User: The target is a B12-binding domain-containing protein from Enterococcus sp., possibly a single domain of it.

Target sequence: MTIFLGGTCNESSWRDELMPMLEDAGFEYFNPVVDDWTPDFIAIENQIKSKQDTIELYVITSQMTGVYSIAEAVQSSNKRPRQTIFCVLEQGFDEGQLRSLRAVSDLISRNGARTHTKLNDIVLGLEAKK

Starting nanobody, numbered sequentially along the chain: DVQLQASGGGSVQAGGSLRLSCVASQNLSPGYQVGWYRQVPGSQRERVALIVAWVTIYAGSVEGRFTISRDNAKNSIYLQMNNLKPEDSAVYYCRAGSRKGYWGQGTQVTVSS

The predicted pose of the binder on its target:
């Protein structure tokens, strides 16, 4: 089982916070954000996401500048709901953005996927399903 | 910060073999991506080999001749280089990281005809 660390990339530190927590809990993960990115990473990501036991995690922070990760999370929740986790770190969003993101979380949850608002809850949820 | 120490370079005749080693100052997280790069003076650094999780990638010019490996118990990354050619002559650098990458100081490989 590998956890794909999708979601907000630019100027966001959530991966640096979460990766040690996953390591301490004994979970394997794939971080797609590298400073030496090349186009062959597209094939690597597709290969990792195509594994039958890969969990797709999408974390959204207020530093989000695009919406593609949200679309990925919704798509994944329809296709593989038990292998999809959506987490909105709510700090820094305005009220309208939060209302919209909570509606997305509700949509994803209704598809049967897990949703959270704190990084620690992601790890606790993964440990509970072990 | 992780410090990386590369070694194992040297001079070898074409067709020969070398094994490069790179030792980290602390545990290499399983989530770290690890790789070997090389640079000829006046050129940009070229990625030679990379491990991302369980996936291994090689530059086309070295595929089938070079093998990258990692030993987490020894905090080490290796590059086995077989059937060396003069065009493989370069300074070889190891890199490890997740989002931020750490680089070794390099080790010279010289392949003579």
């Amino acid at each position: 089982m590998t956890i794909f660390l999708g979601g907000t990339c630019n100027e966001s530190s959530w991966r640096d916070e979460l990766m040690p927590m996953l390591e301490d809990a004994g979970f394997e993960y794939f971080n797609p954000v590298v400073d030496d990115w090349t186009p062959d990473f597209i094939a690597i990501e597709n290969q990792i996401k195509s594994k039958q036991d890969t969990i797709e995690l999408y974390v959204i922070t207020s530093q989000m500048t695009g919406v593609y990760s949200i679309a990925e999370a919704v798509q994944s929740s329809n296709k593989r709901p038990r292998q999809t986790i959506f987490c909105v770190l709510e700090q820094g969003f305005d009220e309208g953005q939060l209302r919209s993101l909570r509606a997305v979380s509700d949509l994803i949850s209704r598809n049967g996927a897990r949703t959270h608002t704190k990084l620690n809850d992601i790890v606790l949820g993964l440990e509970a399903k072990k | 910060d992780v410090q990386l120490q590369a070694s194992g370079g040297g001079s070898v005749q074409a067709g020969g073999s070398l094994r490069l080693s790179c030792v980290a100052s602390q545990n290499l997280s399983p989530g770290y991506q690890v790789g070997w790069y090389r640079q000829v003076p006046g050129s940009q650094r070229e990625r030679v080999a990379l491990i991302v999780a369980w996936v291994t990638i090689y530059a086309g010019s070295v595929e089938g001749r070079f093998t990258i490996s990692r030993d987490n118990a020894k905090n080490s990354i290796y590059l086995q280089m077989n059937n060396l050619k003069p065009e493989d002559s370069a300074v070889y650098y190891c890199r490890a990281g997740s989002r931020k990458g750490y680089w070794g100081q390099g080790t010279q490989v010289t392949v003579s005809s």

Expert: All structures and binding effects here are computed, not measured.

User: What does Ser98Glu do in the binder's CDR3?

Expert: Predicted binding is weaker, so the starting design remains the baseline. Ser98 only grazes target Met19, Asn31 and Val33, and with glutamate the complex cannot be placed reliably. A negative charge may be unwelcome beside that largely nonpolar patch.

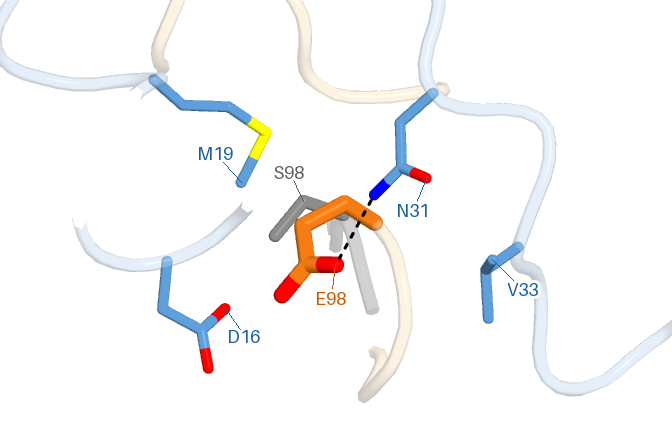
Ser98Glu near target Asp16, Met19, Asn31 and Val33, with the old side chain gray, the new one orange and target residues blue. Here and below, any dashes link polar atoms that lie close in one sampled model; only those that persist from model to model count as bonds in the text.

User: What about Ala53Leu in CDR2 with Gly101Val in CDR3?

Expert: Computed binding goes up, and both substitutions enter the baseline. Ala53 just brushes target Phe30, whereas leucine rests against Glu28, Phe30 and Ile48. Position 101 stays at the fringe of target Asp35. Fuller hydrophobic packing at 53 is a plausible cause, though neither substitution is tested alone.

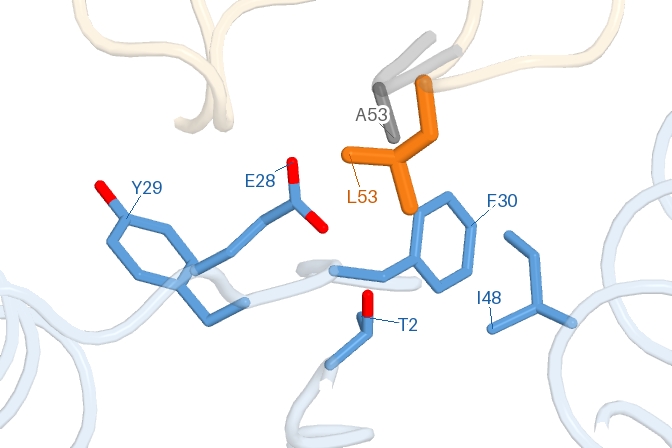
Ala53Leu among target Glu28, Phe30 and Ile48.

User: And Gly97Ser in CDR3?

Expert: The score hardly moves, and glycine stays. Neither residue keeps a lasting contact with the target, so serine may be too short to reach it.

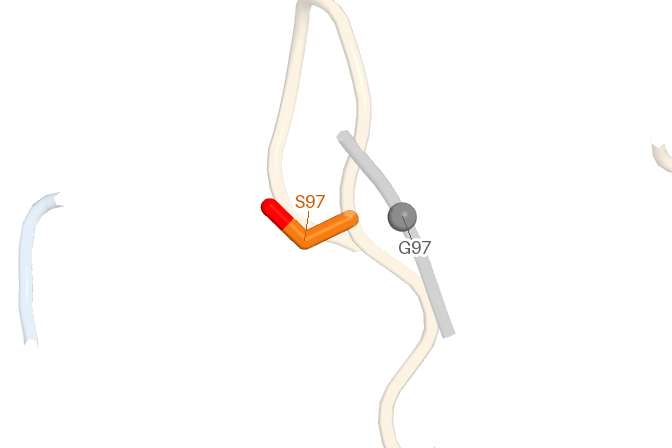
Gly97Ser, with no target residue close enough to draw.

User: How does Gly31Phe in CDR1 fare with Leu53Pro?

Expert: This variant is a far poorer predicted binder, and it is discarded. No dependable binding pose emerges. Phenylalanine may crowd target Tyr29, which Gly31 only skims, while proline could distort CDR2 and forfeit leucine's packing. Either or both could be responsible.

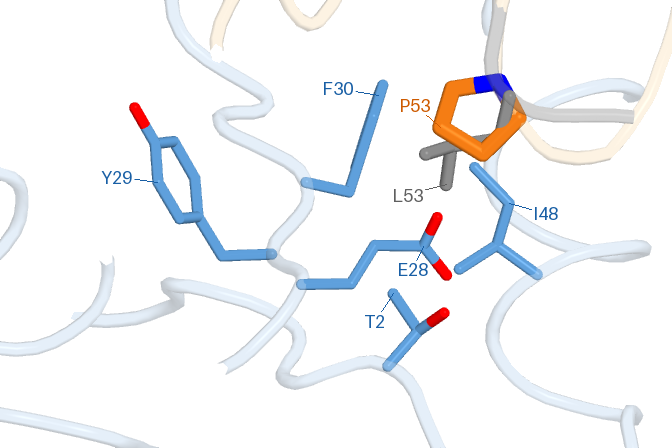
Leu53Pro, laid onto the earlier design's pose, near target Glu28, Phe30 and Ile48.

User: What happens with Leu28Ile in CDR1 and Ser98His?

Expert: Predicted binding is about the same, so neither is kept. Binder position 28 stays off the target. His98 preserves serine's hydrogen bond to target Asn31 and adds packing against Met19 and Asn31, suggesting that this position has room for a larger side chain.

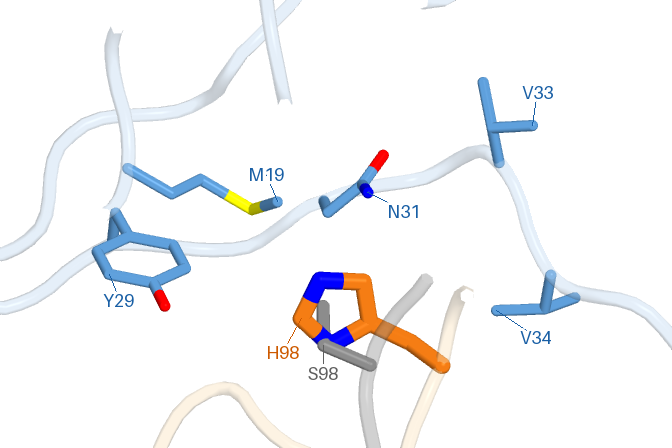
Ser98His beside target Met19 and Asn31.

User: What does Val52Phe do in CDR2?

Expert: The modelled interaction gets weaker, and valine stays. Both side chains touch target Phe30, Phe41 and Ile44, but binder Leu53 loses target Ile48 and binder Ile57 loses target Asp40. The ring may push its neighbours out of place.

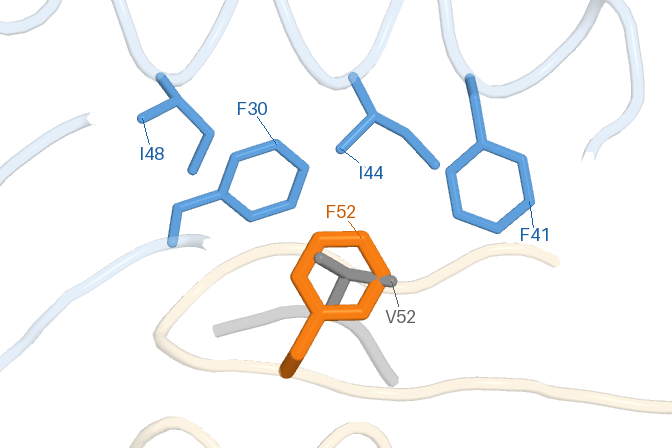
Val52Phe among target Phe30, Phe41, Ile44 and Ile48.

User: And Leu50Phe with Val52Lys, both in CDR2?

Expert: Computed binding goes down sharply, so the baseline holds. Leu50 normally lies against target Phe41, and Val52 against Phe30, Phe41 and Ile44; the variant has no trustworthy pose. Burying lysine's charge there is probably costly, although the larger ring at 50 may contribute.

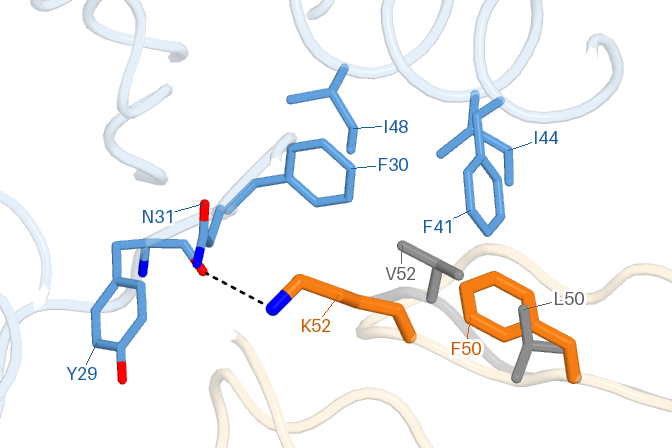
Val52Lys and Leu50Phe near target Phe30, Phe41 and Ile44.

User: What about Ser29Gly in CDR1 with Arg99Lys in CDR3?

Expert: The variant is level with the baseline by the score and is not adopted. Glycine gives up only faint contact with target Glu23 and Tyr29. Lysine retains arginine's salt bridge to target Asp16, so little seems to be lost.

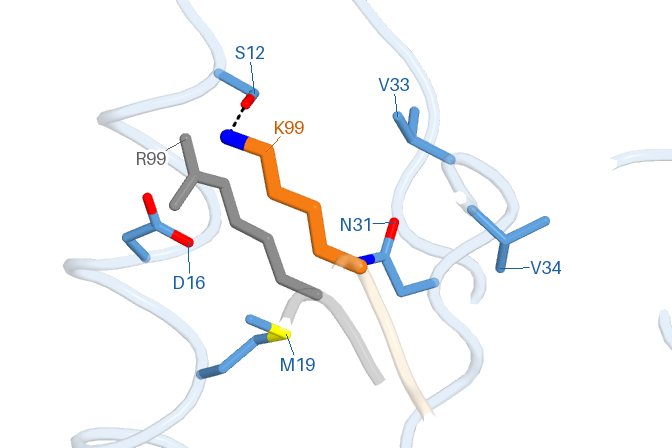
Arg99Lys near target Asp16, Met19 and Val33.

User: How do Ser29Asn and Gln33Tyr do together in CDR1?

Expert: Predicted binding is stronger, and the pair joins the baseline. Where serine makes glancing contact, Asn29 hydrogen-bonds to target Glu23 and Tyr29. Gln33 is likewise loosely engaged, while tyrosine settles against target Phe30, Val34, Phe41 and Ile44, a hydrophobic surface suited to an aromatic ring. Both could contribute.

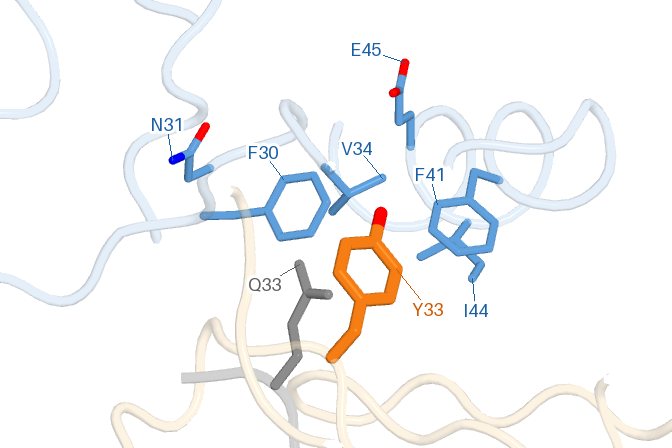
Gln33Tyr among target Phe30, Val34, Phe41 and Ile44.

User: What comes of Leu53Tyr with Arg99Gly?

Expert: Computed binding is essentially unchanged, and so is the baseline. Tyr53 keeps target Phe30 but trades packing against Glu28 and Ile48 for hydrogen bonds to Thr2 and the Tyr29 backbone. Gly99 loses the salt bridge to target Asp16 and a backbone hydrogen bond to Val33, but also removes a positive charge near Arg15. These effects may cancel.

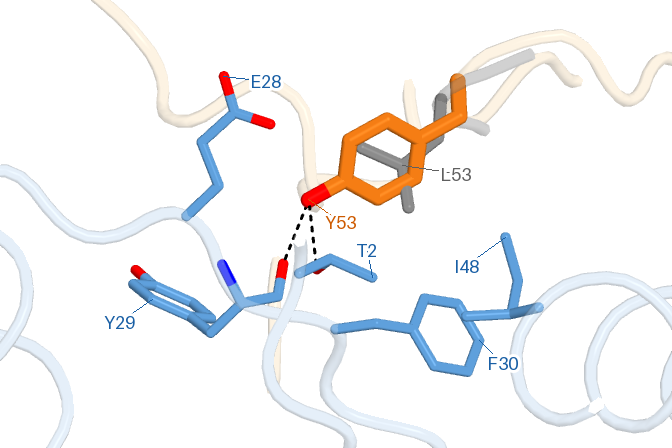
Leu53Tyr near target Thr2, Tyr29 and Phe30.

User: And Trp54Leu in CDR2 with Arg99Glu?

Expert: That variant is inferior by the score and is dropped. Trp54 leans on target Ile48 and Lys51, whereas the smaller leucine holds no lasting contact. Glu99 keeps the backbone hydrogen bond to target Val33 but faces Asp16 with a like charge in place of a salt bridge. Lost packing and repulsion are both plausible causes.

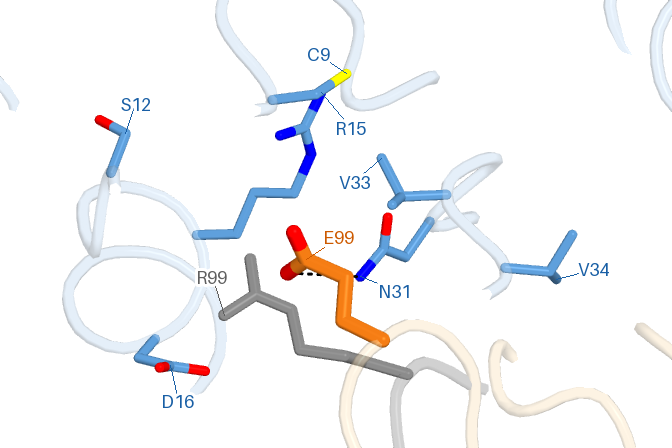
Arg99Glu near target Arg15, Asp16 and Val33.

User: What does Val52Phe do on the present baseline?

Expert: Predicted binding is again weaker, so Val52 remains. Valine here touches target Phe30, and phenylalanine reaches Ile44 and Ile48 as well. Yet binder Leu53 once more loses Ile48, suggesting that the ring competes with its neighbour for space.

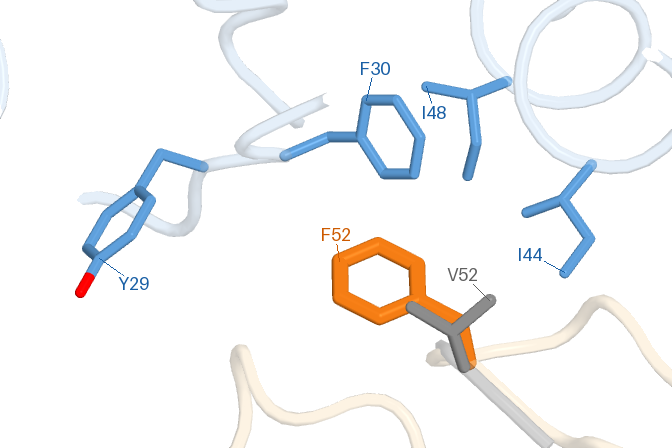
Val52Phe beside target Phe30, Ile44 and Ile48.

User: What about Val55Met in CDR2 with Arg95Ser in CDR3?

Expert: The modelled interaction is about as strong as before, and neither is carried forward. Met55 adds target Ile48 to valine's contacts with Ile44 and Gln47, while Ser95 gives up the salt bridge to target Asp36. The changes may offset each other, or both may matter little.

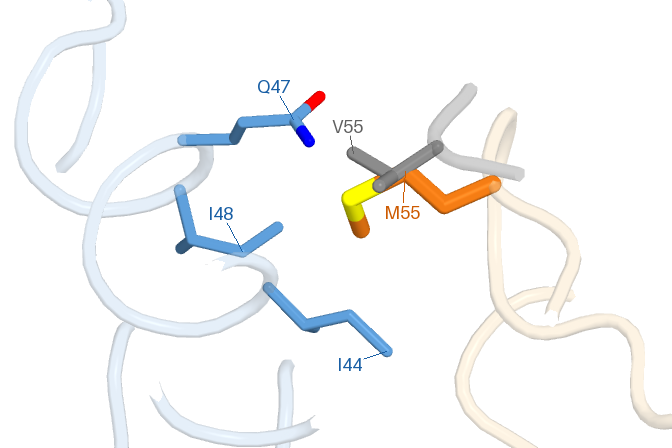
Val55Met near target Ile44, Gln47 and Ile48.

User: How does Gly97Glu fare?

Expert: It is a better predicted binder and becomes the baseline. Glycine has no lasting contact, but glutamate lies along target Val34 and Asp35 and hydrogen-bonds to the Asp35 backbone. Binder Tyr33 and Arg47 also gain hydrogen bonds to the target's backbone, though Arg95 loses its bridge to target Asp36. Beside this acidic loop, the benefit probably comes from reach, which serine lacks, rather than charge.

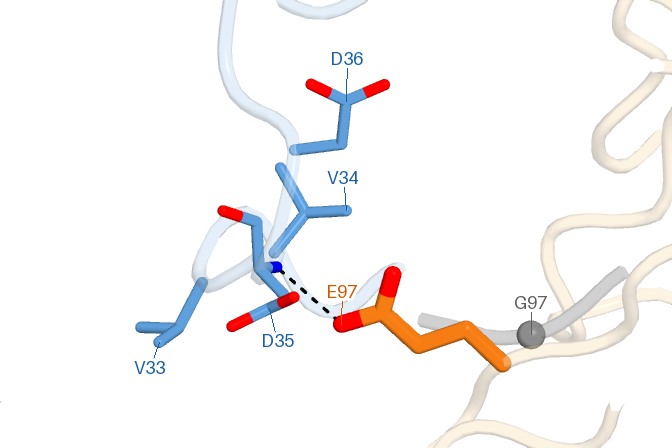
Gly97Glu beside target Val34, Asp35 and Asp36.

User: And Val52Arg?

Expert: The modelled interaction gets much weaker, and the substitution is rejected. Valine sits against target Phe30 and Ile44, while arginine leaves the binding pose uncertain. Together with the phenylalanine and lysine variants, this suggests a tight hydrophobic site that resists both bulk and charge.

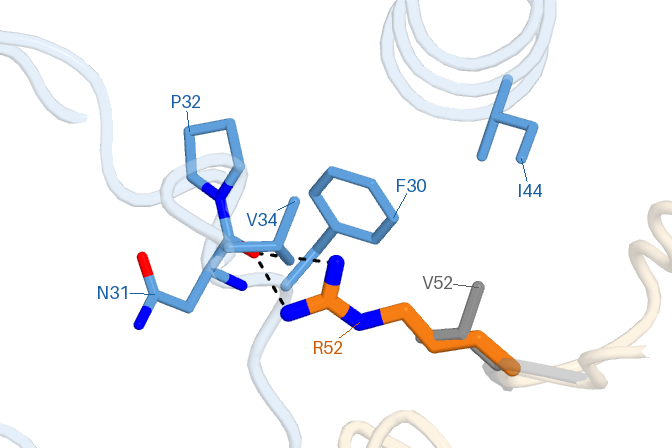
Val52Arg near target Phe30, Val34 and Ile44.

User: What does Ile57Lys do in CDR2?

Expert: Computed binding holds roughly steady, and isoleucine stays. Ile57 touches target Asp40 and Ile44; lysine keeps only Ile44 and forms no salt bridge with Asp40. Its long hydrocarbon stem may be an adequate stand-in.

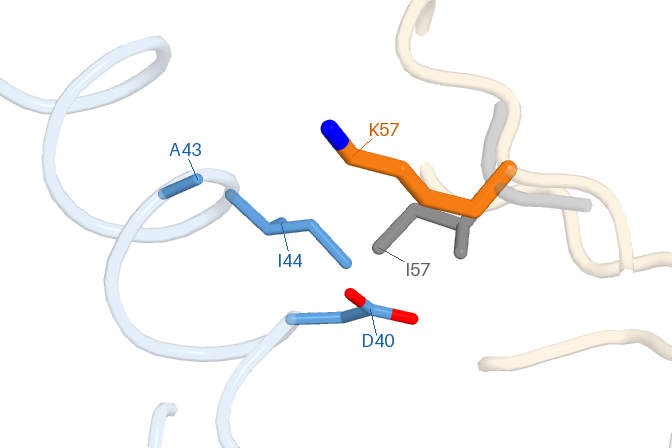
Ile57Lys near target Asp40 and Ile44.

User: What about Gly31Ala with Ser98Asn?

Expert: The variant is superior by the score, and both are kept. Gly31 and Ser98 each only skim target Tyr29, whereas Ala31 presses against it and Asn98 hydrogen-bonds to it. Binder Asn29 loses its packing against target Tyr29 and Glu23 but gains a hydrogen bond to Glu23. The pair seems to hold the tyrosine more closely, though their shares cannot be separated.

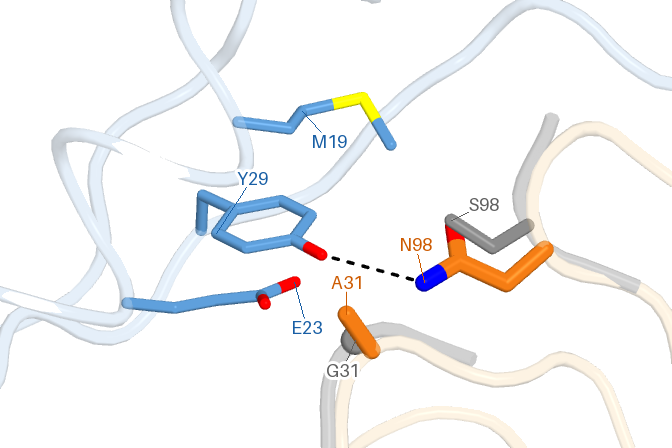
Ser98Asn and Gly31Ala near target Met19, Glu23 and Tyr29.

User: Which design is best overall, and what does this target want?

Expert: The best carries Ser29Asn, Gly31Ala, Gln33Tyr, Ala53Leu, Gly97Glu, Ser98Asn and Gly101Val. Its predicted binding is far stronger than the starting design's, and its interface is modelled with confidence.

Final sequence: DVQLQASGGGSVQAGGSLRLSCVASQNLNPAYYVGWYRQVPGSQRERVALIVLWVTIYAGSVEGRFTISRDNAKNSIYLQMNNLKPEDSAVYYCRAENRKVYWGQGTQVTVSS

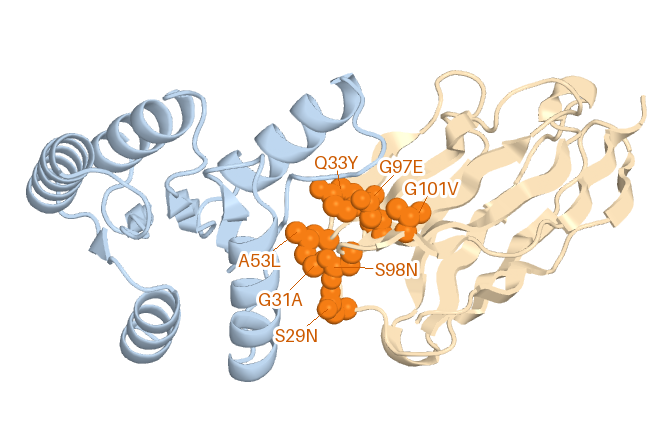
The final complex, with the target pale blue, the binder pale orange and side chains that differ from the start as orange spheres.

The predictions favor close hydrophobic cover of target Phe30, Phe41, Ile44 and Ile48. The binder supplies it through an aromatic Tyr33, a compact Val52, a large Trp54 and aliphatic residues at 50, 53, 55 and 57. Around target Glu23 and Tyr29, they favor a small Ala31 and neutral hydrogen-bonding side chains at binder positions 29 and 98.

At the target's acidic Asp35 and Asp36, binder Tyr37, Arg47 and Arg95 provide polar partners, and position 97 benefits from a side chain that reaches the backbone, with Glu97 the only gain traced to a single substitution. Arg95 and Arg99 appear less essential, since variants lacking either hold level.

The predictions argue against bulky or positively charged residues at binder position 52, and against glutamate at 98. Phe31, Phe50, Pro53, Leu54 and Glu99 also call for caution in the binder, though each appears only in a pair that weakens predicted binding.